A binder for [ribosomal protein bS18]-alanine N-acetyltransferase from Bacillota has to satisfy several kinds of chemistry at once. The site mixes strand backbone that needs hydrogen-bond partners, aromatic and aliphatic side chains that can be shielded from water, and charges of both signs lying close together.

Target: MMKIIIRPMEQGDIDDIVKVENNSFSTPWSREAFTKELSNPMALYLCVVYEEHVIGYAGLWKIYDEGHITNVAILSTFRGHGISKLLMKDMIEMSIENNINRLTLEVRESNLVALNLYTKLGFENCGKRPKYYSNPTEDAIIMWKELGNEAS

Starting minibinder, 92 residues: SNHVRVYAEGDSAKQQQNAIAEVIAREVREHLRRNGIKVEDSPTAQRILALLAEIKASEGDVSAQARETVALLRQLGMNKLAKFAKKRLLGE

The predicted pose of the binder on its target:
């Protein structure tokens, strides 16, 4: 059984985070971008730790009472074990603890695995942003999840 | 399972500023809806929404637009949102 820990991201994690980022994205955020992100009072970030190394992360910006998910990434050799589902469940719980009333994200229209995961976690397709992504050019699907509203 | 880059590539500070403007616009529209007010019947709200669109379209300093937005939010009685806008758009 794979033993992982999900905890708040810290500045000491950035070396591992950069490795995850470079493994996951064709236009990765820089080390400096992550350093600034962890000092950003709107940012709430979690990392996945396996055997004392960060193998994945997710984050959001808390803007008023909304959580705007920025990134979700798992190191490629650790995919296919349900880790991103566990990470997103912890993101949802952290969001509730931080008085976030709703979550939103954008995802590539072609990313059917992520779309299916987020649908199973209670996110709903609420539209799209045309030509939002590059390399290649692609629309984003906009998804929302309500968190603990009274009359939904 | 799969990796997701939720935001498009580019300047995260500008993306963040745009997200802030969108949140403020949603809150203003919801405020009008809750009070049974149409946007076309509120010149103050119309001006706020126009200023937020200018902030999103700008690549430069938006301080003047942000200050006017804060003042107009207070005119609508949205003092909590005005304080938020002042802090996040003006750094105050």
């Amino acid at each position: 059984m794979m033993k992982i820990i999900i905890r708040p991201m810290e500045q000491g994690d950035i070396d591992d985070i950069v490795k995850v980022e470079n493994n996951s994205f064709s236009t990765p955020w820089s080390r400096e971008a992550f350093t600034k992100e962890l000092s950003n009072p709107m940012a709430l970030y979690l990392c996945v730790v396996y055997e004392e190394h960060v193998i994945g992360y997710a984050g959001l910006w808390k803007i008023y009472d909304e959580g705007h998910i920025t990134n979700v990434a798992i190191l490629s050799t650790f995919r296919g074990h349900g880790i991103s589902k566990l990470l997103m469940k912890d993101m949802i719980e952290m969001s509730i603890e931080n008085n976030i009333n709703r979550l939103t994200l954008e995802v590539r229209e072609s990313n059917l695995v992520a779309l299916n995961l987020y649908t199973k976690l209670g996110f709903e397709n609420c539209g799209k942003r045309p030509k939002y992504y590059s390399n290649p050019t692609e629309d984003a699907i906009i998804m929302w999840k309500e968190l603990g509203n009274e009359a939904s | 399972s799969n990796h997701v880059r939720v935001y498009a590539e580019g300047d995260s500070a500008k993306q963040q500023q745009n997200a802030i403007a969108e949140v403020i616009a949603r809150e203003v529209r919801e405020h009008l809806r809750r009070n049974g007010i149409k946007v076309e019947d509120s010149p103050t709200a119309q001006r706020i929404l126009a200023l937020l669109a200018e902030i999103k379209a700008s690549e430069g300093d938006v301080s003047a637009q942000a200050r006017e937005t804060v003042a107009l939010l207070r005119q609508l009685g949205m003092n909590k949102l005005a304080k938020f806008a002042k802090k996040r758009l003006l750094g105050e």

The binder meets the target through its N-terminal loop, helix 1 and helix 4. All structures and binding outcomes here are computed estimates of the interface, and none has been checked by experiment. Each design mutates the baseline, meaning the best binder so far.

## Design 1: L81E/F84Y

The L81E/F84Y variant of the binder is predicted to lose affinity. Both helix 4 positions still lie against target Y64, and each adds a hydrogen bond to it. These bonds may not repay the cost of partly burying polar groups where leucine and phenylalanine sit comfortably. The starting design remains the baseline.

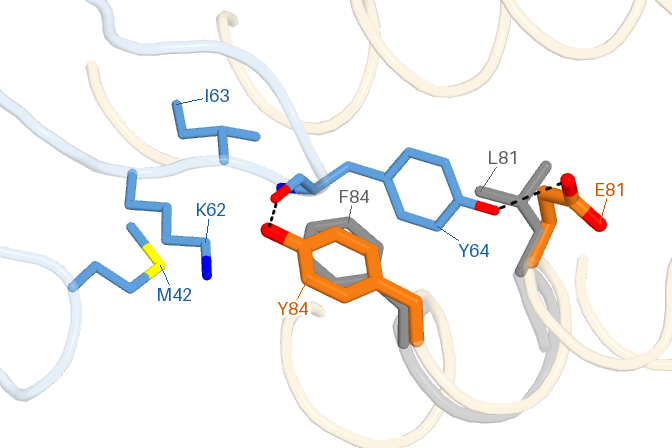
L81E and F84Y near target I63 and Y64, with old side chains in gray, new ones in orange and target residues in blue. These views use one predicted model apiece and draw its polar contacts as dashes; the text counts only contacts that most of the models share.

## Design 2: E9L/F84Y

In the E9L/F84Y variant, the predicted bond with the target is far weaker than in the baseline. Binder loop residue E9 touches target T27 and hydrogen-bonds to target S134, a bond that a leucine side chain cannot make. F84Y again adds a hydroxyl beside target I63 and Y64. The variant cannot be placed reliably, so the cause stays open, and both mutations are dropped.

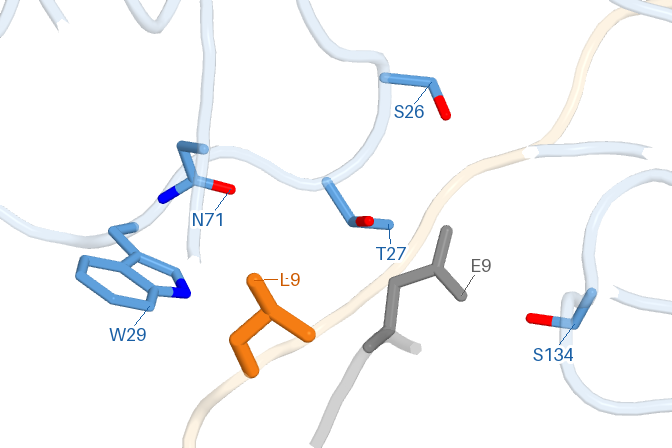
E9L overlaid on the baseline pose, near target T27 and S134.

## Design 3: R5M/A19S/R26H

Within the binder, the R5M/A19S/R26H change sharply decreases predicted affinity for the target. In the baseline, loop residue R5 forms a salt bridge with target E21, and helix 1 residue R26 with target E66, while binder A19 only grazes the surface. Removing both positive charges plausibly hurts, although no dependable pose emerges to confirm it. The baseline stands.

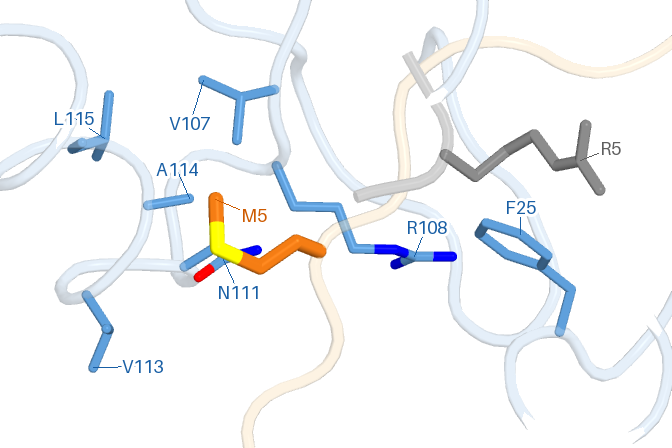
R5M overlaid on the baseline pose, with target F25, V107 and N111.

## Design 4: V4M/K80F

The V4M/K80F variant is predicted to lose much of its affinity and is set aside. Binder V4 pairs its backbone with target V72 and fits against target V107 and Y118, while K80 on helix 4 rests on target Y64. Methionine may be too long for the valine's space, but the variant's placement is uncertain and either mutation could be responsible.

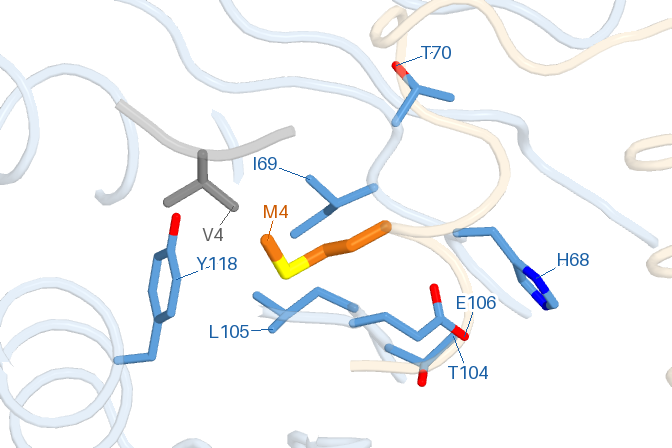
V4M overlaid on the baseline pose, with target I69, L105 and Y118.

## Design 5: E22K/L81R

In the E22K/L81R variant, modelled binding is far weaker than in the baseline. On helix 1, E22 forms a salt bridge with target R129. Lysine finds target E106 instead, but also brings a positive charge close to that arginine. On helix 4, R81 keeps the contact with target Y64 and adds a hydrogen bond. Charge repulsion is a likely contributor, and neither mutation is kept.

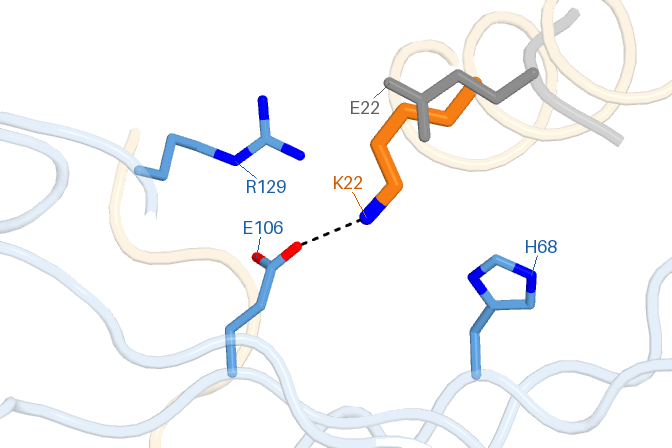
E22K among target H68, E106 and R129.

## Design 6: Y7K/I20R

The Y7K/I20R change greatly decreases the binder's expected affinity. Loop residue Y7 covers target W61 and T70, and I20 on helix 1 sits against target M42 and I63. Both mutations put charge onto largely nonpolar surface, which probably carries a desolvation cost, though there is no trustworthy complex to inspect. The baseline is unchanged.

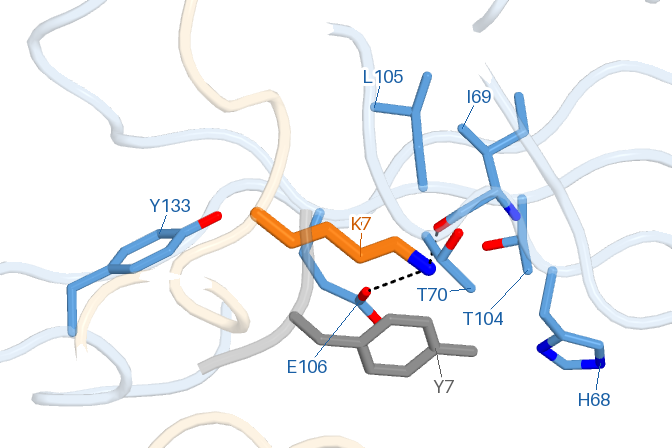
Y7K with target H68, T70 and E106.

## Design 7: S1Y/Q16D

The S1Y/Q16D variant suffers a large loss of predicted affinity and is discarded. The binder's terminal S1 hardly meets the target, whereas Q16 on helix 1 lies across target M42 and W61. A short, charged aspartate seems ill suited to that surface, but the binding mode is unresolved and the tyrosine cannot be cleared.

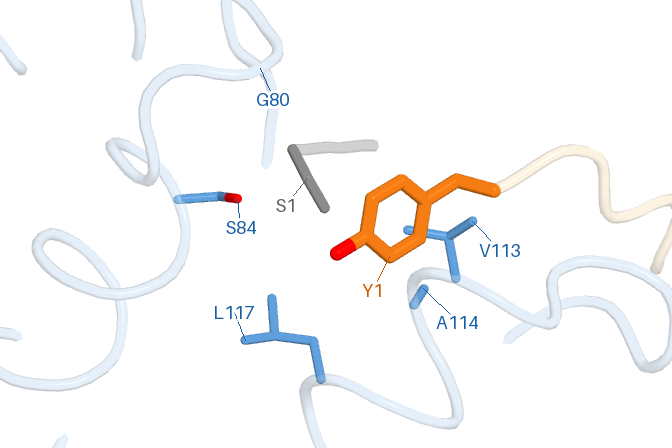
S1Y overlaid on the baseline pose, near target G80, S84 and V113.

## Design 8: Q15T/E27V

In the Q15T/E27V variant, the computed bond with the target is far weaker than in the baseline. On helix 1, Q15 contacts target W61, and E27 contacts target Y64 close to the acidic target residues D65 and E66. Removing that like charge ought to help, so the contacts do not readily explain the result, and no reliable pose is found. Both new residues are beta-branched and may destabilize the helix. Neither is retained.

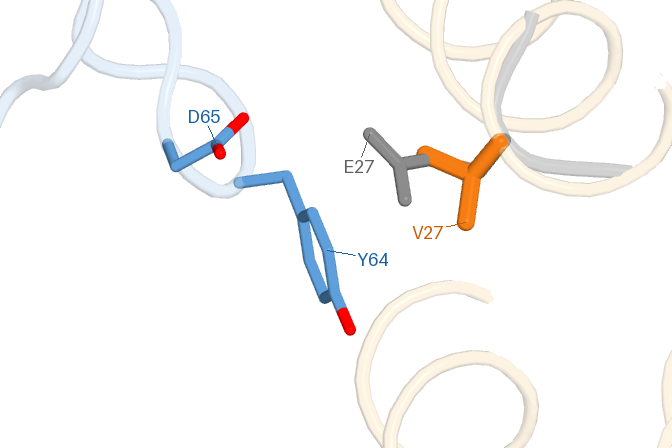
E27V overlaid on the baseline pose, beside target Y64 and D65.

## Design 9: H3Y/R5A/V6G

Within the binder, the H3Y/R5A/V6G change increases predicted affinity for the target. Binder Y3 gives up the histidine's hydrogen bonds to target I74 and R79, and position 5 loses its salt bridge to target E21. However, binder A5 takes over the former role of V4, pairing with the backbone of target V72 and touching target Y118. The backbone of binder G6 bonds to target E106 and Y133.

The loop appears to slide by one residue, perhaps helped by glycine's flexibility and alanine's small size. All three mutations enter the baseline.

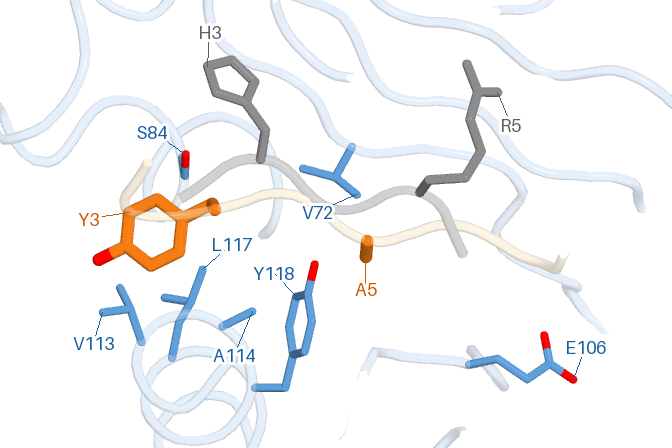
H3Y and R5A with target V72, S84, A114 and Y118.

## Design 10: Y3L/R26N

The Y3L/R26N variant is predicted to lose a great deal of affinity. Binder position 3 makes only glancing contact with either side chain. At binder position 26, asparagine reduces the salt bridge with target E66 to a hydrogen bond and no longer reaches target W144, making it the likelier cause. Both mutations are dropped.

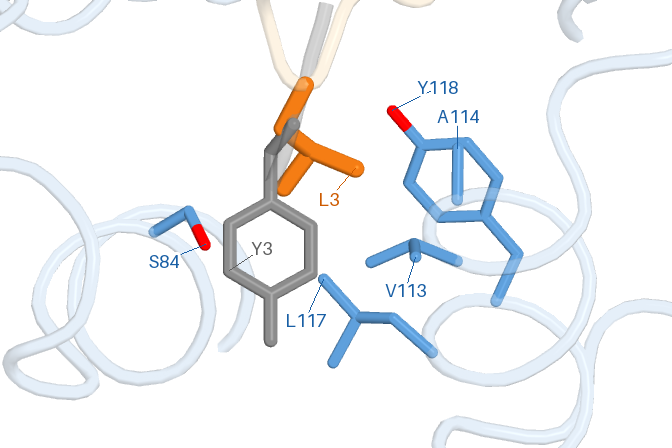
Y3L near target S84, A114 and Y118.

## Design 11: Y7N/L81Y

In the Y7N/L81Y variant, predicted binding is weaker than in the baseline. Binder Y7 nestles against target W29, W61 and T70 and pairs with the backbone of the last, whereas asparagine only skims this region. Binder Y81 still meets target Y64, but binder V23 and E27 lose touch with it. Reduced nonpolar burial may account for the decline, and the baseline holds.

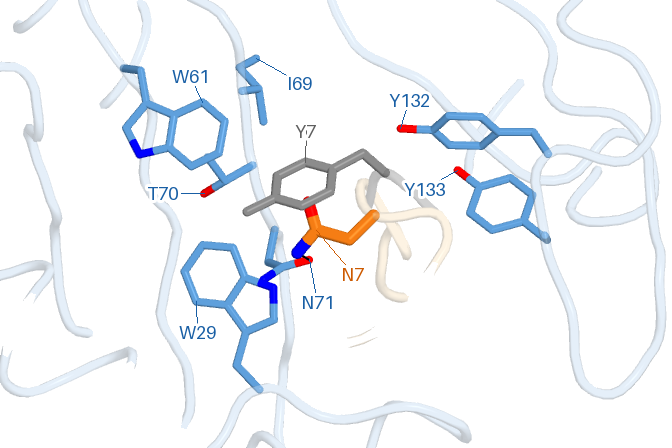
Y7N among target W29, W61 and T70.

## Design 12: V4R/E22F

The V4R/E22F change sharply decreases the binder's modelled affinity. In the shifted loop, V4 touches target F25. Arginine keeps that contact and adds a salt bridge to target E21 and hydrogen bonds to target T27 and N71. Binder F22, however, loses the bridge to target R129 and finds no lasting partner, and binder E9 releases target S134. The losses seem to outweigh the gains, and neither mutation is kept.

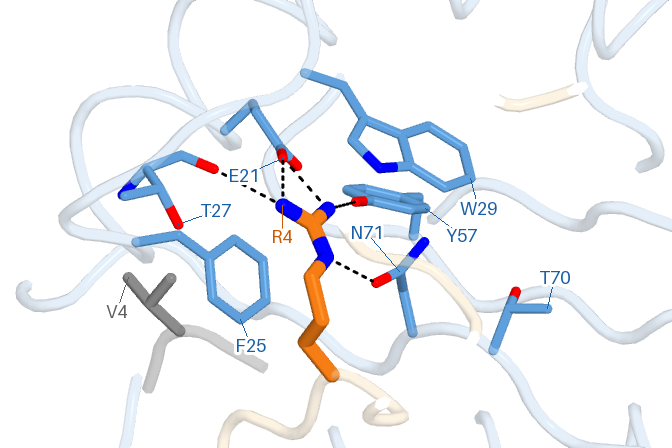
V4R near target E21, F25 and N71, with the old binder overlaid on the new pose.

## Design 13: A5R/E27K

The A5R/E27K variant of the binder gains predicted affinity. The restored R5 bridges to target E21, lies against target F25 and hydrogen-bonds to target N71, suggesting that the loop returns to its first register. On helix 1, K27 turns repulsion from target D65 and E66 into salt bridges, although it sits near target R102. Either mutation could supply the gain, and both join the baseline.

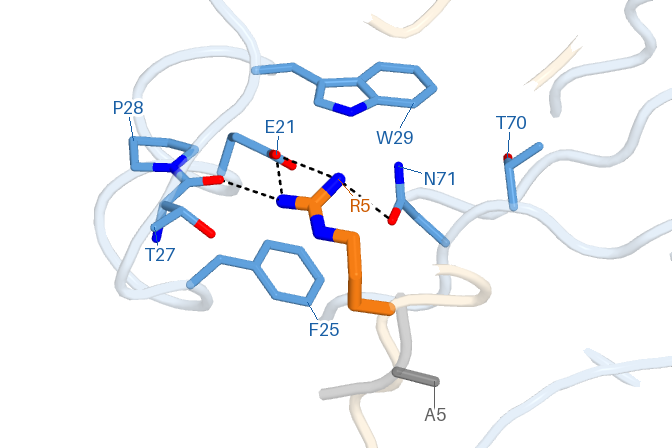
A5R near target E21, F25 and N71, with the old binder overlaid on the new pose.

## Design 14: G6V/E9K

In the G6V/E9K variant, the predicted bond with the target is about as strong as in the baseline. Binder position 6 pairs with target T70 through the backbone, which valine can do as well as glycine. Binder position 9 has no persistent partner with either charge. The unchanged contacts fit the level result, and the baseline stays.

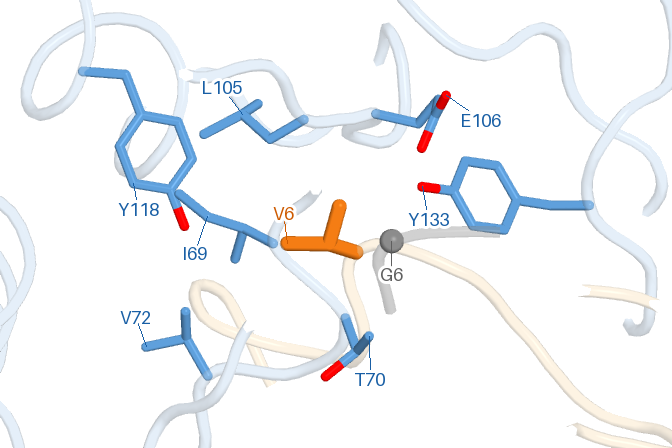
G6V among target T70, L105 and E106.

## Design 15: Y3V/A8M

The Y3V/A8M change does little to alter the binder's expected affinity. Binder position 3 trades contact with target R79 for target F25, V72 and A73, plus a backbone hydrogen bond to target N111. Binder position 8 moves from target Y132 to target T27. These exchanges appear to balance, and neither is carried forward.

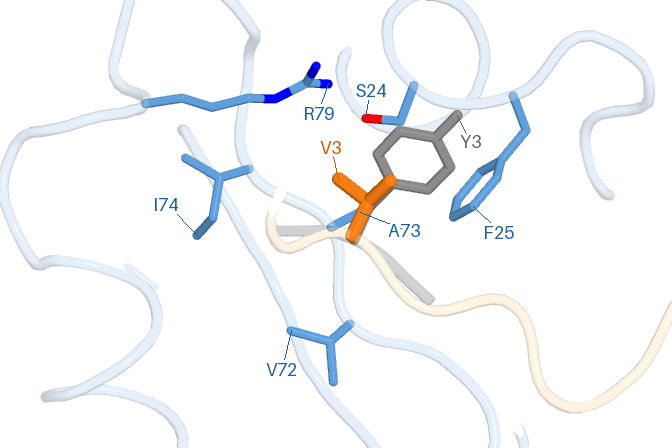
Y3V near target F25, A73 and R79.

## Design 16: Y7M/S12P

The Y7M/S12P variant is predicted to gain affinity. In the current baseline, Y7 touches target W29 and T70, and the flexible methionine reaches target W61 as well. Binder P12 keeps the serine's contact with target W29 and may stiffen the start of helix 1. Elsewhere, binder V4 gains contact with target Y118, and binder E9 bonds to the backbone of target S134. The mutations enter the baseline together, with their separate shares unknown.

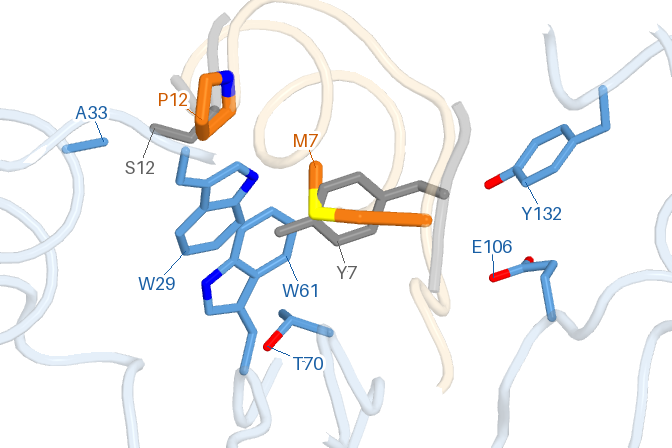
Y7M and S12P with target W29, W61 and T70.

## Design 17: Y3N/R88L

In the Y3N/R88L variant, computed binding is about as strong as in the baseline. Binder Y3 lies against target S24, F25, A73 and R79. Asparagine covers less surface but hydrogen-bonds to target S24 and the backbone of target I74, which may compensate. On helix 4, L88 touches target M42 just as the arginine does. The baseline is retained.

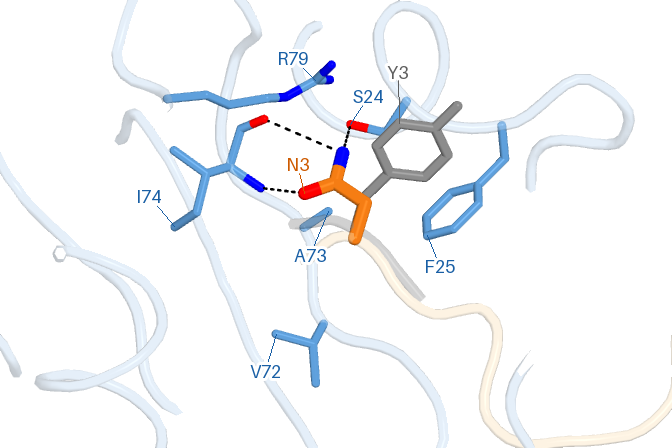
Y3N among target S24, A73 and I74.

## Design 18: P12W/Q16F

Within the binder, the P12W/Q16F change greatly decreases predicted affinity. Binder W12 extends beyond target W29 to target A33, K36 and E37, and binder F16 keeps the glutamine's contacts with target M42 and W61. Meanwhile, binder N2 leaves target S84, and binder Y3 leaves target S24 and F25. Extra bulk on helix 1 may unseat the tip of the loop, though the contacts only partly explain so large a drop. Neither mutation is kept.

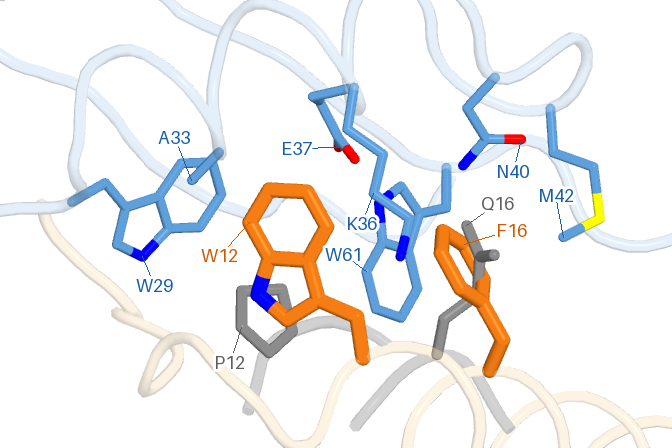
P12W and Q16F with target W29, A33, M42 and W61.

## What the target asks of a binder

The best binder overall is design 16, which is predicted to bind far better than the start and has a confidently modelled interface. Its net mutations are H3Y/V6G/Y7M/S12P/E27K.

Final sequence: SNYVRGMAEGDPAKQQQNAIAEVIARKVREHLRRNGIKVEDSPTAQRILALLAEIKASEGDVSAQARETVALLRQLGMNKLAKFAKKRLLGE

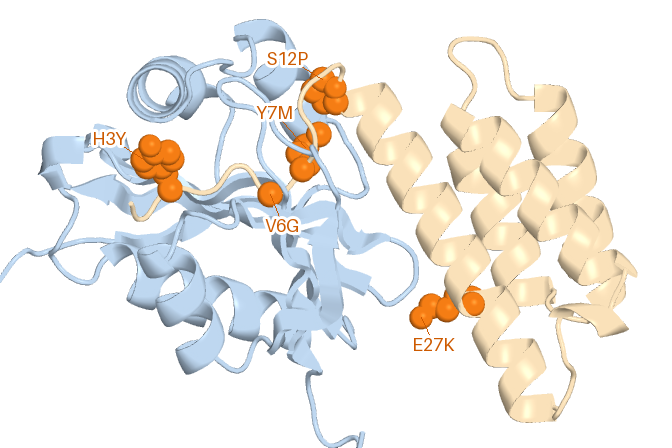
The whole final complex, with the target in pale blue, the binder in pale orange and side chains that differ from the start as orange spheres.

Because every design changes several residues, preferences at single positions are inferences. In the binder's loop, the predictions favor backbone pairing with target T70, V72 and E106, supplied here by a compact V4 and by G6, where valine also appears tolerable. Binder R5 suits target E21, F25 and N71, although a shifted loop can manage with alanine. Binder position 7 does best with a sizeable hydrophobic side chain against target W29 and W61, and proline is well accommodated nearby at position 12. Binder position 3 is permissive, accepting tyrosine, valine or asparagine.

Along helix 1, the predictions favor matched charges: E22 opposite target R129, R26 against target E66 and W144, and K27 beside target D65 and E66. Binder I20, V23, L81 and F84 provide nonpolar cover for target M42, I63 and Y64, while a neutral, medium-sized Q16 fits over target M42 and W61.

The predictions disfavor designs that remove the salt bridges at binder positions 22 or 26, put charge at 7, 16, 20 or 81, enlarge position 4, or crowd the start of helix 1 with aromatic rings. They favor preserving matched charges and nonpolar cover over simply adding contacts.